# Substitutions in a minibinder against a DUF192 domain-containing protein

Target, a DUF192 domain-containing protein from the DPANN group: MIIYFPYKGKKLSVDVKRLGYFSKGVGLMFKSRNSGNLLFEFKKNTGISIHSYFVFFPFLAIWLDDKNKIIEWKVVKPFTFRIKPKIKFRRLVEIPINGENRKIISLFVGKGKV

Starting minibinder, 69 residues: MLLAKFKFKFEDDDPDSDQNYIMTIFIYELEDGTIVVVVIFKYKNGKSATVVFIIKDGKVTKKMFIKEN

Predicted structure:
Amino acid sequence: MIIYFPYKGKKLSVDVKRLGYFSKGVGLMFKSRNSGNLLFEFKKNTGISIHSYFVFFPFLAIWLDDKNKIIEWKVVKPFTFRIKPKIKFRRLVEIPINGENRKIISLFVGKGKV
Amino acid sequence: MLLAKFKFKFEDDDPDSDQNYIMTIFIYELEDGTIVVVVIFKYKNGKSATVVFIIKDGKVTKKMFIKEN
Repeated sequence: MIIYFPYKGKKLSVDVKRLGYFSKGVGLMFKSRNSGNLLFEFKKNTGISIHSYFVFFPFLAIWLDDKNKIIEWKVVKPFTFRIKPKIKFRRLVEIPINGENRKIISLFVGKGKV
Repeated sequence: MLLAKFKFKFEDDDPDSDQNYIMTIFIYELEDGTIVVVVIFKYKNGKSATVVFIIKDGKVTKKMFIKEN
């Protein structure tokens, strides 16, 4: 599916796989760098932290509010214990840092940085 | 043979949130060098799930999703 959210006066679009209830804990664990982008969607705002245990590549995490406005974004390194934004969020997009995602990644972290 | 066991607790600010879970990870090595990783998710609402990864020669060769109530 495609998720849309505003960033720097643009409307960005990302093709994502929406995770089911049990798939949220797994996330990118043991997936290949080219497995696709993930959407975590919650029924109400949450302060739950994420992890990157057994994720073998860096990814861009984008936390969104209930109106798909960006709250915070971070590059998450493999095997990071706990990551959360400063305030509660409604949606999380995880984007593997790879060649296919280069365009979207460069909007956040700049060209040549992966 | 059990190589390692890890237990991680992930909580929202609300201790009764149904997003709160415990992730337990067991790592086994079989005699042929195959690595078996068992990941168990237990949520506050009593729901649980088990995911098993089979790893040979550094590559995931099989992934099994096992749902339990």

The site includes a target helix carrying Y21, F22 and V26, along with loop residues M29, F30, H51, Y53 and F54. The binder's strands cover this largely hydrophobic surface, while its K9 and D12 hydrogen-bond to target R82 and T46, respectively. All structures and binding effects here are computed, not measured.

Each design modifies the template, meaning the best design so far. Substitutions name binder positions and carry forward only where stated.

## Q19→Y

Binder Q19 rests against target F42. The model suggests that Q19→Y leaves affinity about where it was. Tyrosine keeps that contact and reaches target T46 and the K43 backbone, but binder V39 loses target M29, perhaps offsetting the gain.

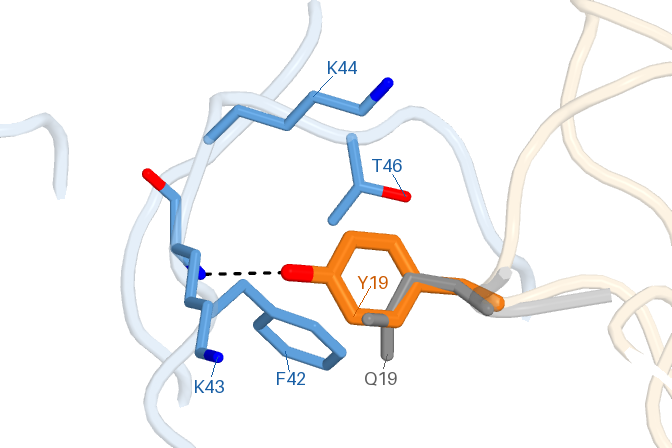
Q19→Y, with the old side chain gray, the new one orange, and target F42, K43 and T46 blue. In every panel, a dashed line is a polar contact in that particular model; the discussion ignores those that don't recur across predictions.

## F10→M and S48→Y

Binder F10 lies against target H51, while binder S48 grazes target F22. This variant is predicted to perform on par with the template. Both replacements keep those contacts, suggesting that methionine can stand in for the ring at position 10.

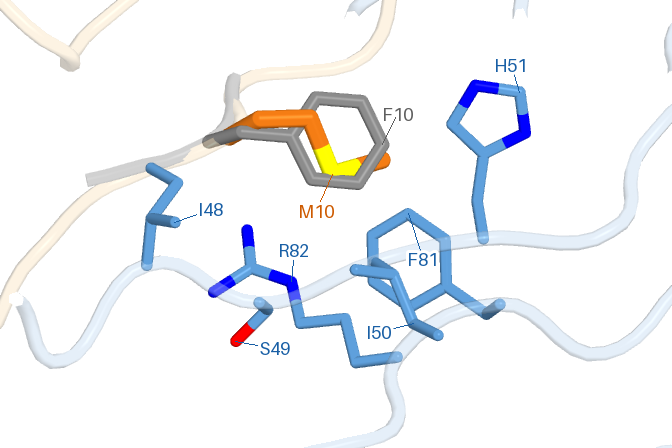
F10→M beside target S49, H51 and R82.

## Y21→F

The binder's Y21, in strand 2, skims target G25 and H51. Scoring Y21→F suggests essentially unchanged binding. Phenylalanine makes no lasting target contact, so the hydroxyl probably contributes little.

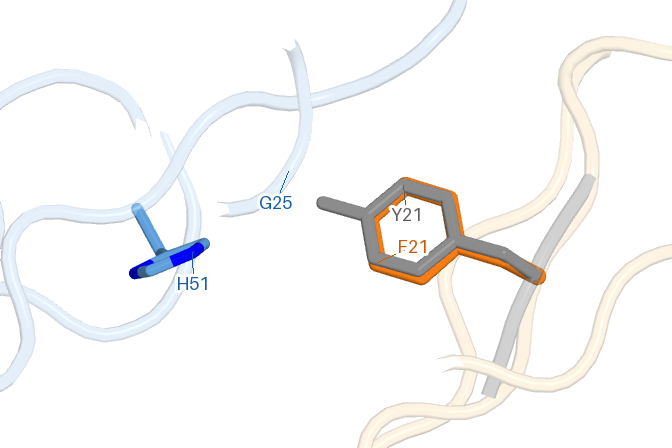
Y21→F with target G25 and H51.

## D13→N and S48→D

Binder D13 leans on target K88, and binder S48 brushes target F22. Modelled affinity stays about level with the template. The new asparagine only grazes target K84, and the aspartate remains marginal, suggesting that neither position is decisive.

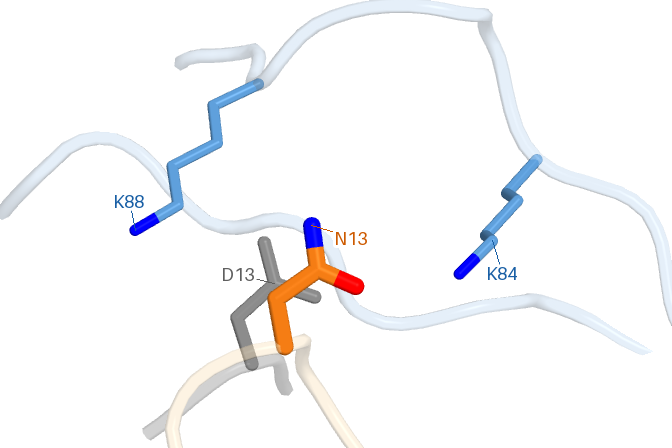
D13→N near target K84 and K88.

## D12→T and Y21→W

Binder D12 hydrogen-bonds from a loop to target T46 and the G47 backbone, while binder Y21 lightly meets target G25 and H51. This variant is predicted to perform worse than the template. It cannot be placed reliably on the target. Lost hydrogen bonds or tryptophan's bulk could be responsible.

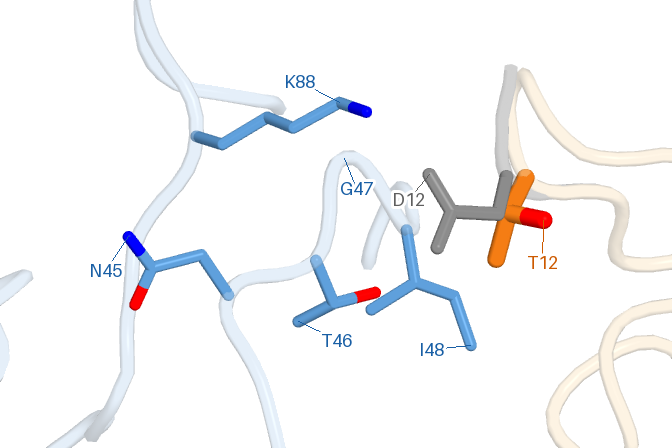
D12→T beside target T46 and G47.

## F8→N

Binder F8, in strand 1, sits against target Y53 and F81. Scoring F8→N suggests better binding, and this design becomes the template.

Asparagine retains contact with target F81 and hydrogen-bonds to target R82. Binder M23 now meets target Y53 in place of M29, and binder V37 reaches target F54. A small polar side chain may suit this spot because it engages the arginine while a neighbor covers the tyrosine.

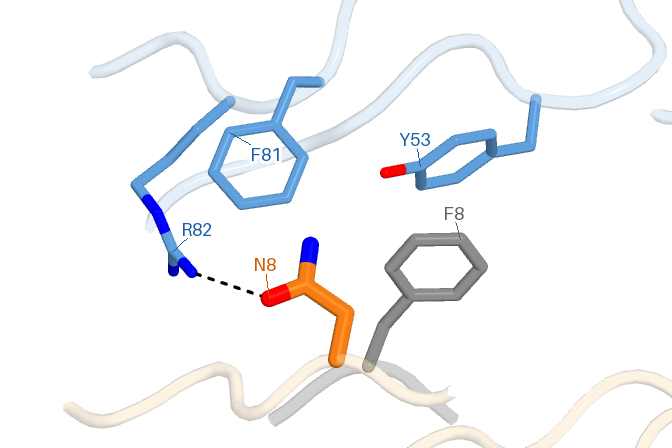
F8→N among target Y53, F81 and R82.

## F10→I and I27→M

Binder F10 and I27 contact target H51 and F54, respectively. The model suggests that the pair leaves affinity far lower than before. No dependable bound arrangement emerges. Changed side-chain branching at either position might disturb the fit.

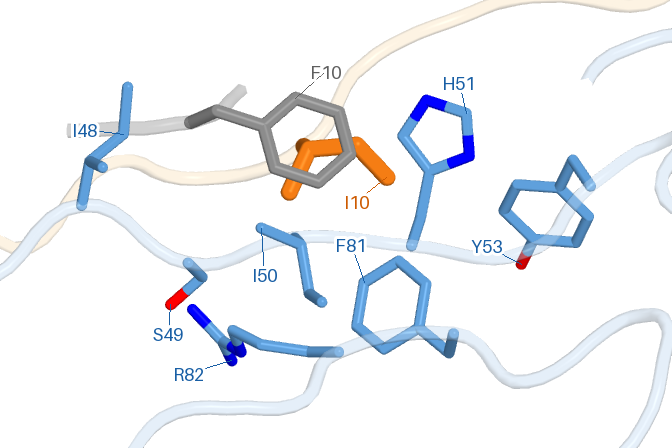
F10→I near target S49, H51 and Y53.

## A4→G and I66→V

Binder A4 has no persistent target contact, and I66, in strand 5, touches target F22. The variant is predicted to outperform the template and replaces it.

Valine keeps that contact, and glycine makes none. Elsewhere, binder N8 bonds to the target's F81 backbone, binder N45 bonds to target Y21, and binder D14 forms a salt bridge with target K44. The binder may settle differently, though neither substitution can be credited alone.

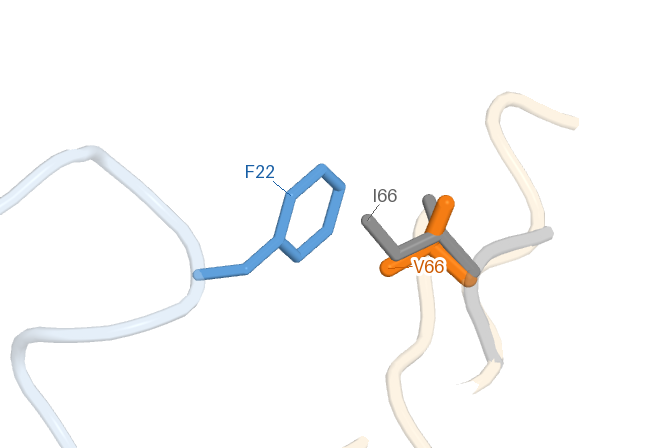
I66→V beside target F22.

## A49→Q

Binder A49, in strand 4, lies against target F22. Scoring A49→Q suggests poorer binding. Glutamine adds a hydrogen bond to that residue's backbone, but binder M64 and E68 lose contact with it. The longer side chain probably crowds the packing around the ring.

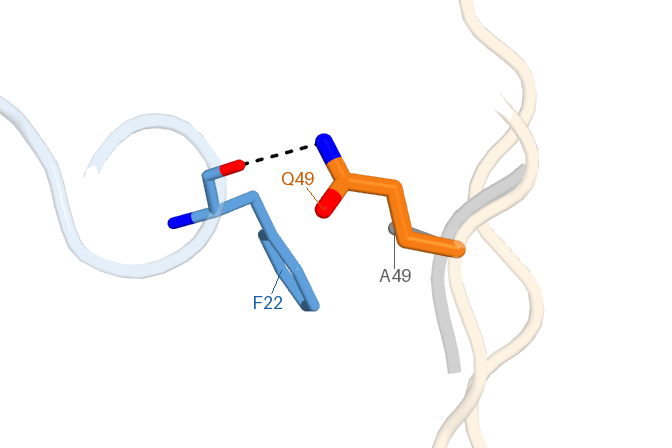
A49→Q beside target F22.

## Q19→R and K47→N

Binder Q19 and K47 rest on target F42 and F22, respectively. The model puts affinity far lower than before. Without a trustworthy complex the cause is uncertain, although arginine may be repelled by nearby target lysines and asparagine lacks lysine's reach.

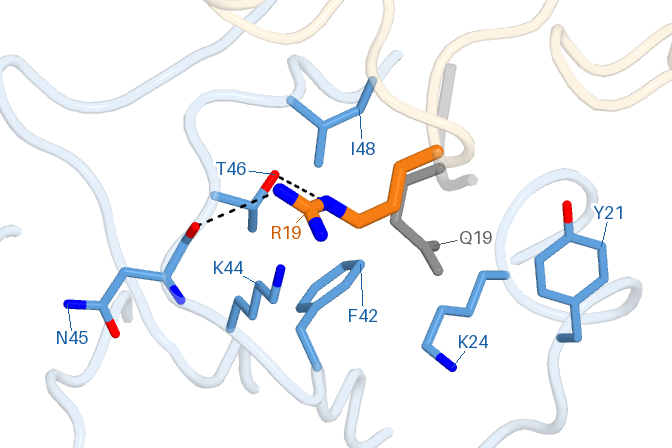
Q19→R near target K24, F42 and K44.

## E31→P and N45→H

Both positions lie in binder loops: E31 has no regular target partner, and N45 hydrogen-bonds to target Y21. This variant is predicted to perform better than the template, and both substitutions carry forward.

Neither new residue holds a target contact, and binder K47 loses target F22, so the contacts do not explain the gain. Proline might stiffen its loop, but it is not tested alone.

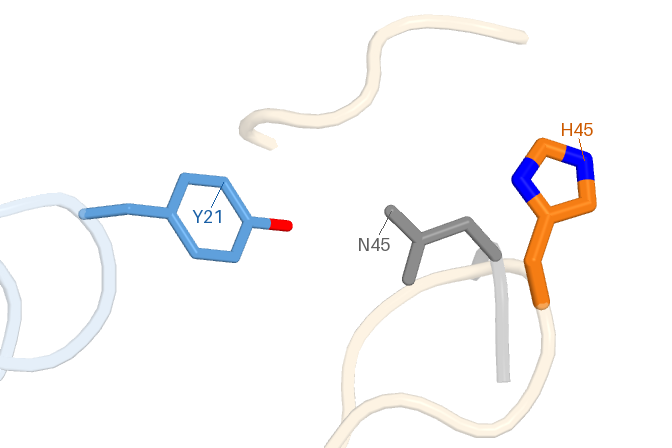
N45→H near target Y21.

## N20→S

Binder N20, in a loop, just brushes target I48. Scoring N20→S suggests better binding, making this the new template. Serine is equally peripheral, while binder K47 regains target F22 and binder Y21 leaves target I48. An indirect effect on loop shape is plausible.

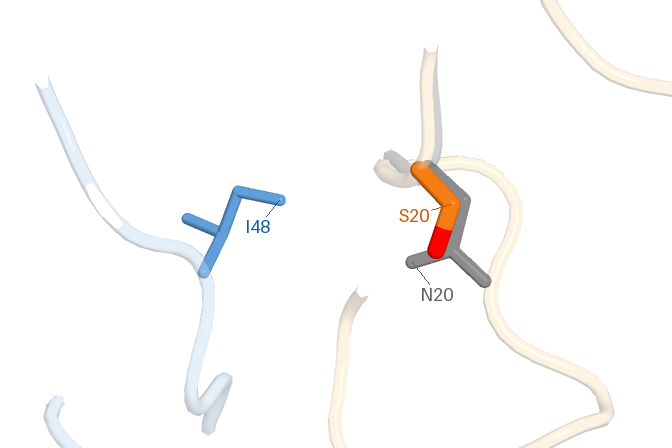
N20→S beside target I48.

## D18→E and A49→L

Binder D18 makes a backbone hydrogen bond to target Y21, and binder A49 touches target F22. The model suggests that the pair leaves affinity much lower. Both contacts persist, but binder K47 and M64 lose target F22. This resembles the apparent crowding by glutamine at 49, though glutamate may also contribute.

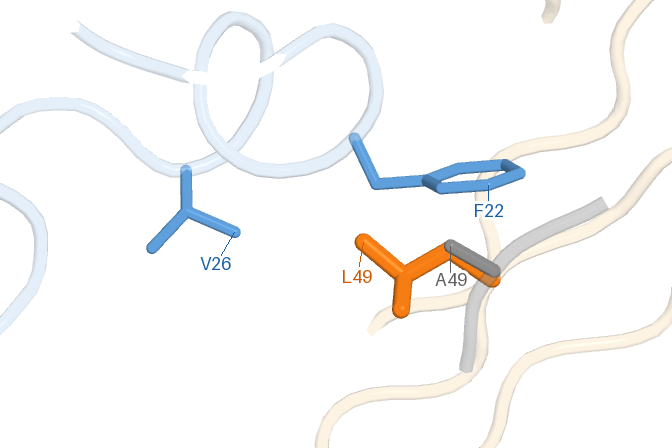
A49→L with target F22 and V26.

## F10→D and V66→I

Binder F10 now covers target S49 and H51, and binder V66 meets target F22. This variant is predicted to perform far worse than the template.

Isoleucine keeps its contact, while aspartate trades the ring's packing for a salt bridge with target R82. Binder N8 loses its hydrogen bonds, and binder D12 its bond to target T46. The new charge may disrupt this polar network.

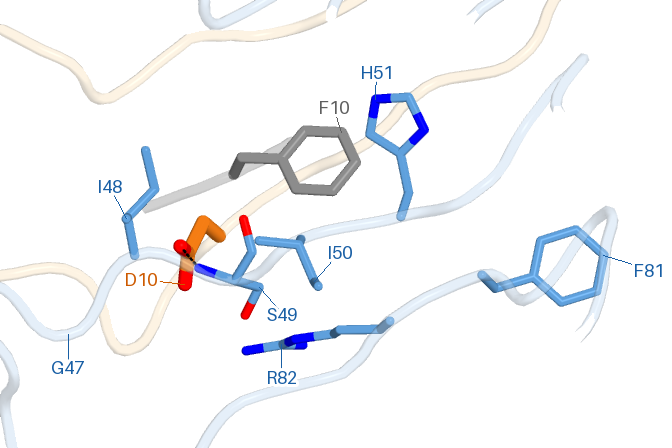
F10→D among target S49, H51 and R82.

## D18→L and V37→A

Binder D18 has its backbone bond to target Y21, while binder V37, in strand 3, spans target F30 and F54. Scoring the pair suggests much poorer binding. The backbone bond survives, but alanine reaches only target F30. Thinner hydrophobic packing and the loss of aspartate could both matter.

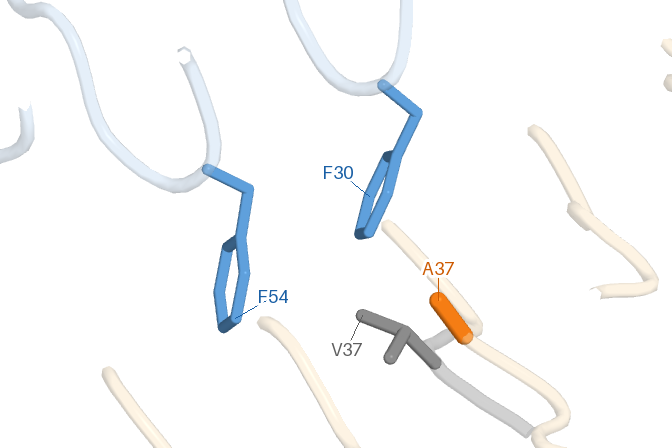
V37→A with target F30 and F54.

## D18→F

Here binder D18, backbone-bonded to target Y21, changes alone. The model suggests that D18→F leaves affinity lower than before. Phenylalanine keeps the bond and adds packing against that tyrosine, so contacts do not account for the decline. Aspartate may help shape or solvate the loop.

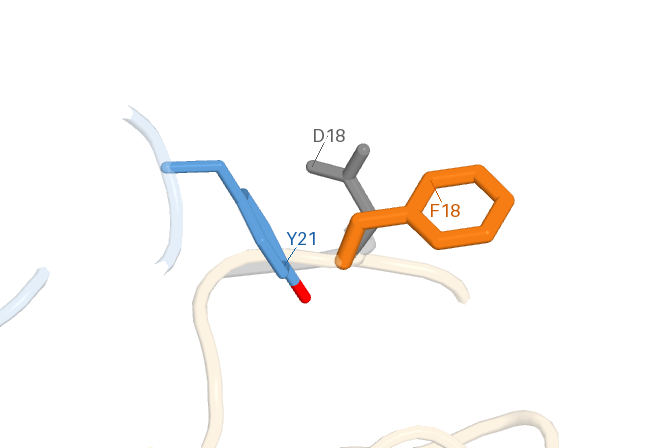
D18→F beside target Y21.

## N8→F and F10→D

Binder N8 hydrogen-bonds to target R82 and the F81 backbone, and binder F10 covers target S49 and H51. The variant is expected to perform far worse than the template.

Phenylalanine at 8 lies against target H51, F81 and R82, and aspartate bonds to target S49 and R82. However, binder M23 and I25 lose target Y53. The new contacts apparently cannot replace the previous arrangement.

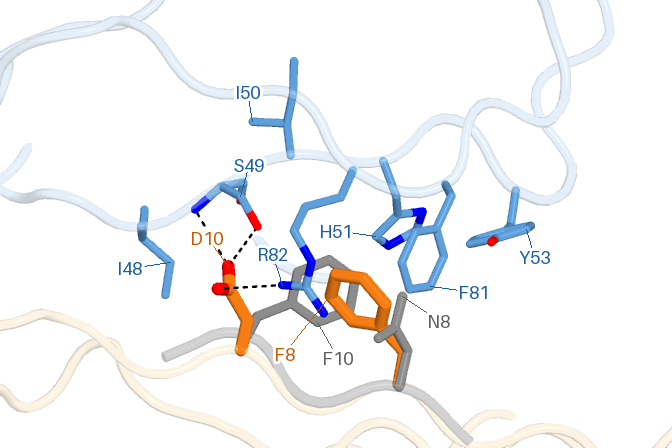
N8→F and F10→D among target S49, H51, Y53, F81 and R82.

## N8→D and M64→A

Binder N8 bonds to target F81 and R82, while binder M64, in strand 5, touches target F22. Scoring the pair suggests poorer binding. Aspartate pairs with target R82 and hydrogen-bonds to target Y53, but the F81 backbone bond is gone, and alanine has no stable contact. Either loss could explain the result.

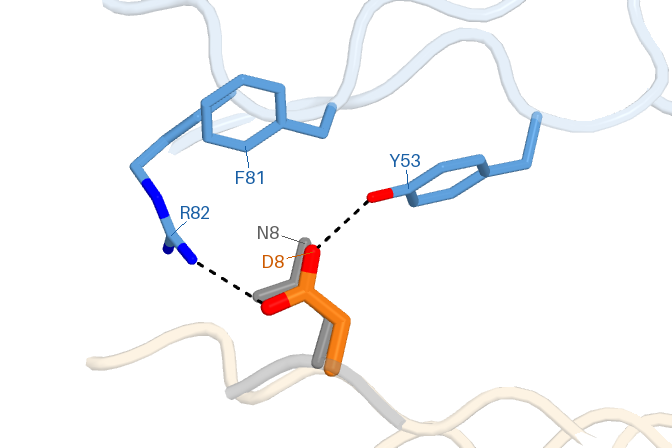
N8→D among target Y53, F81 and R82.

## The final design and what the target wants

The best design combines A4→G, F8→N, N20→S, E31→P, N45→H and I66→V. It is predicted to bind far better than the starting design, with a confidently modelled interface.

Final sequence: MLLGKFKNKFEDDDPDSDQSYIMTIFIYELPDGTIVVVVIFKYKHGKSATVVFIIKDGKVTKKMFVKEN

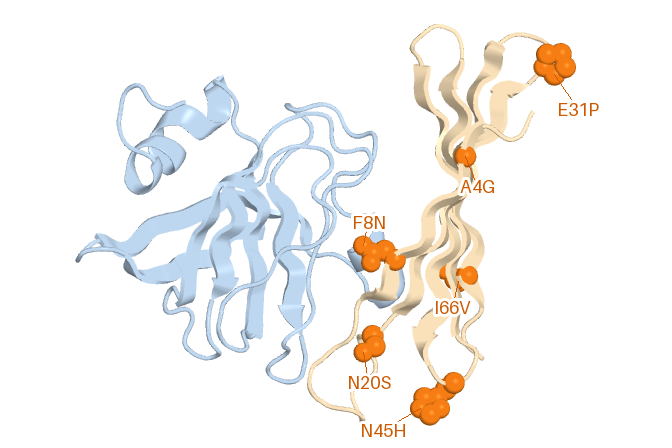
The final complex, with the target pale blue, the binder pale orange, and side chains that differ from the start as orange spheres.

The predictions favor a broad hydrophobic face on the binder's strands. Binder M23, I25 and I27 cover the target's H51, Y53 and F54 patch, and binder V37, V39, F53, I55 and V60 cover its M29 and F30 patch. Binder F41 and V51 meet target V26, while binder Y43, K47, A49, M64 and V66 surround target F22. Many of these positions are never varied, so their importance is inferred from contacts.

Beside that face, the predictions favor a small neutral amide at binder position 8 for target F81 and R82, and phenylalanine or possibly methionine at 10 for target H51. The best design also keeps binder K9's backbone bond, the aspartates at 12 and 18, and a serine at 20.

The predictions argue against enlarging binder A49 or replacing D18. Less certainly, because the evidence comes from paired substitutions, they disfavor aspartate at 10 and shorter side chains at 37 and 64. An added hydrogen bond or salt bridge does not appear worth the loss of existing hydrophobic packing unless neighboring residues fill the gap.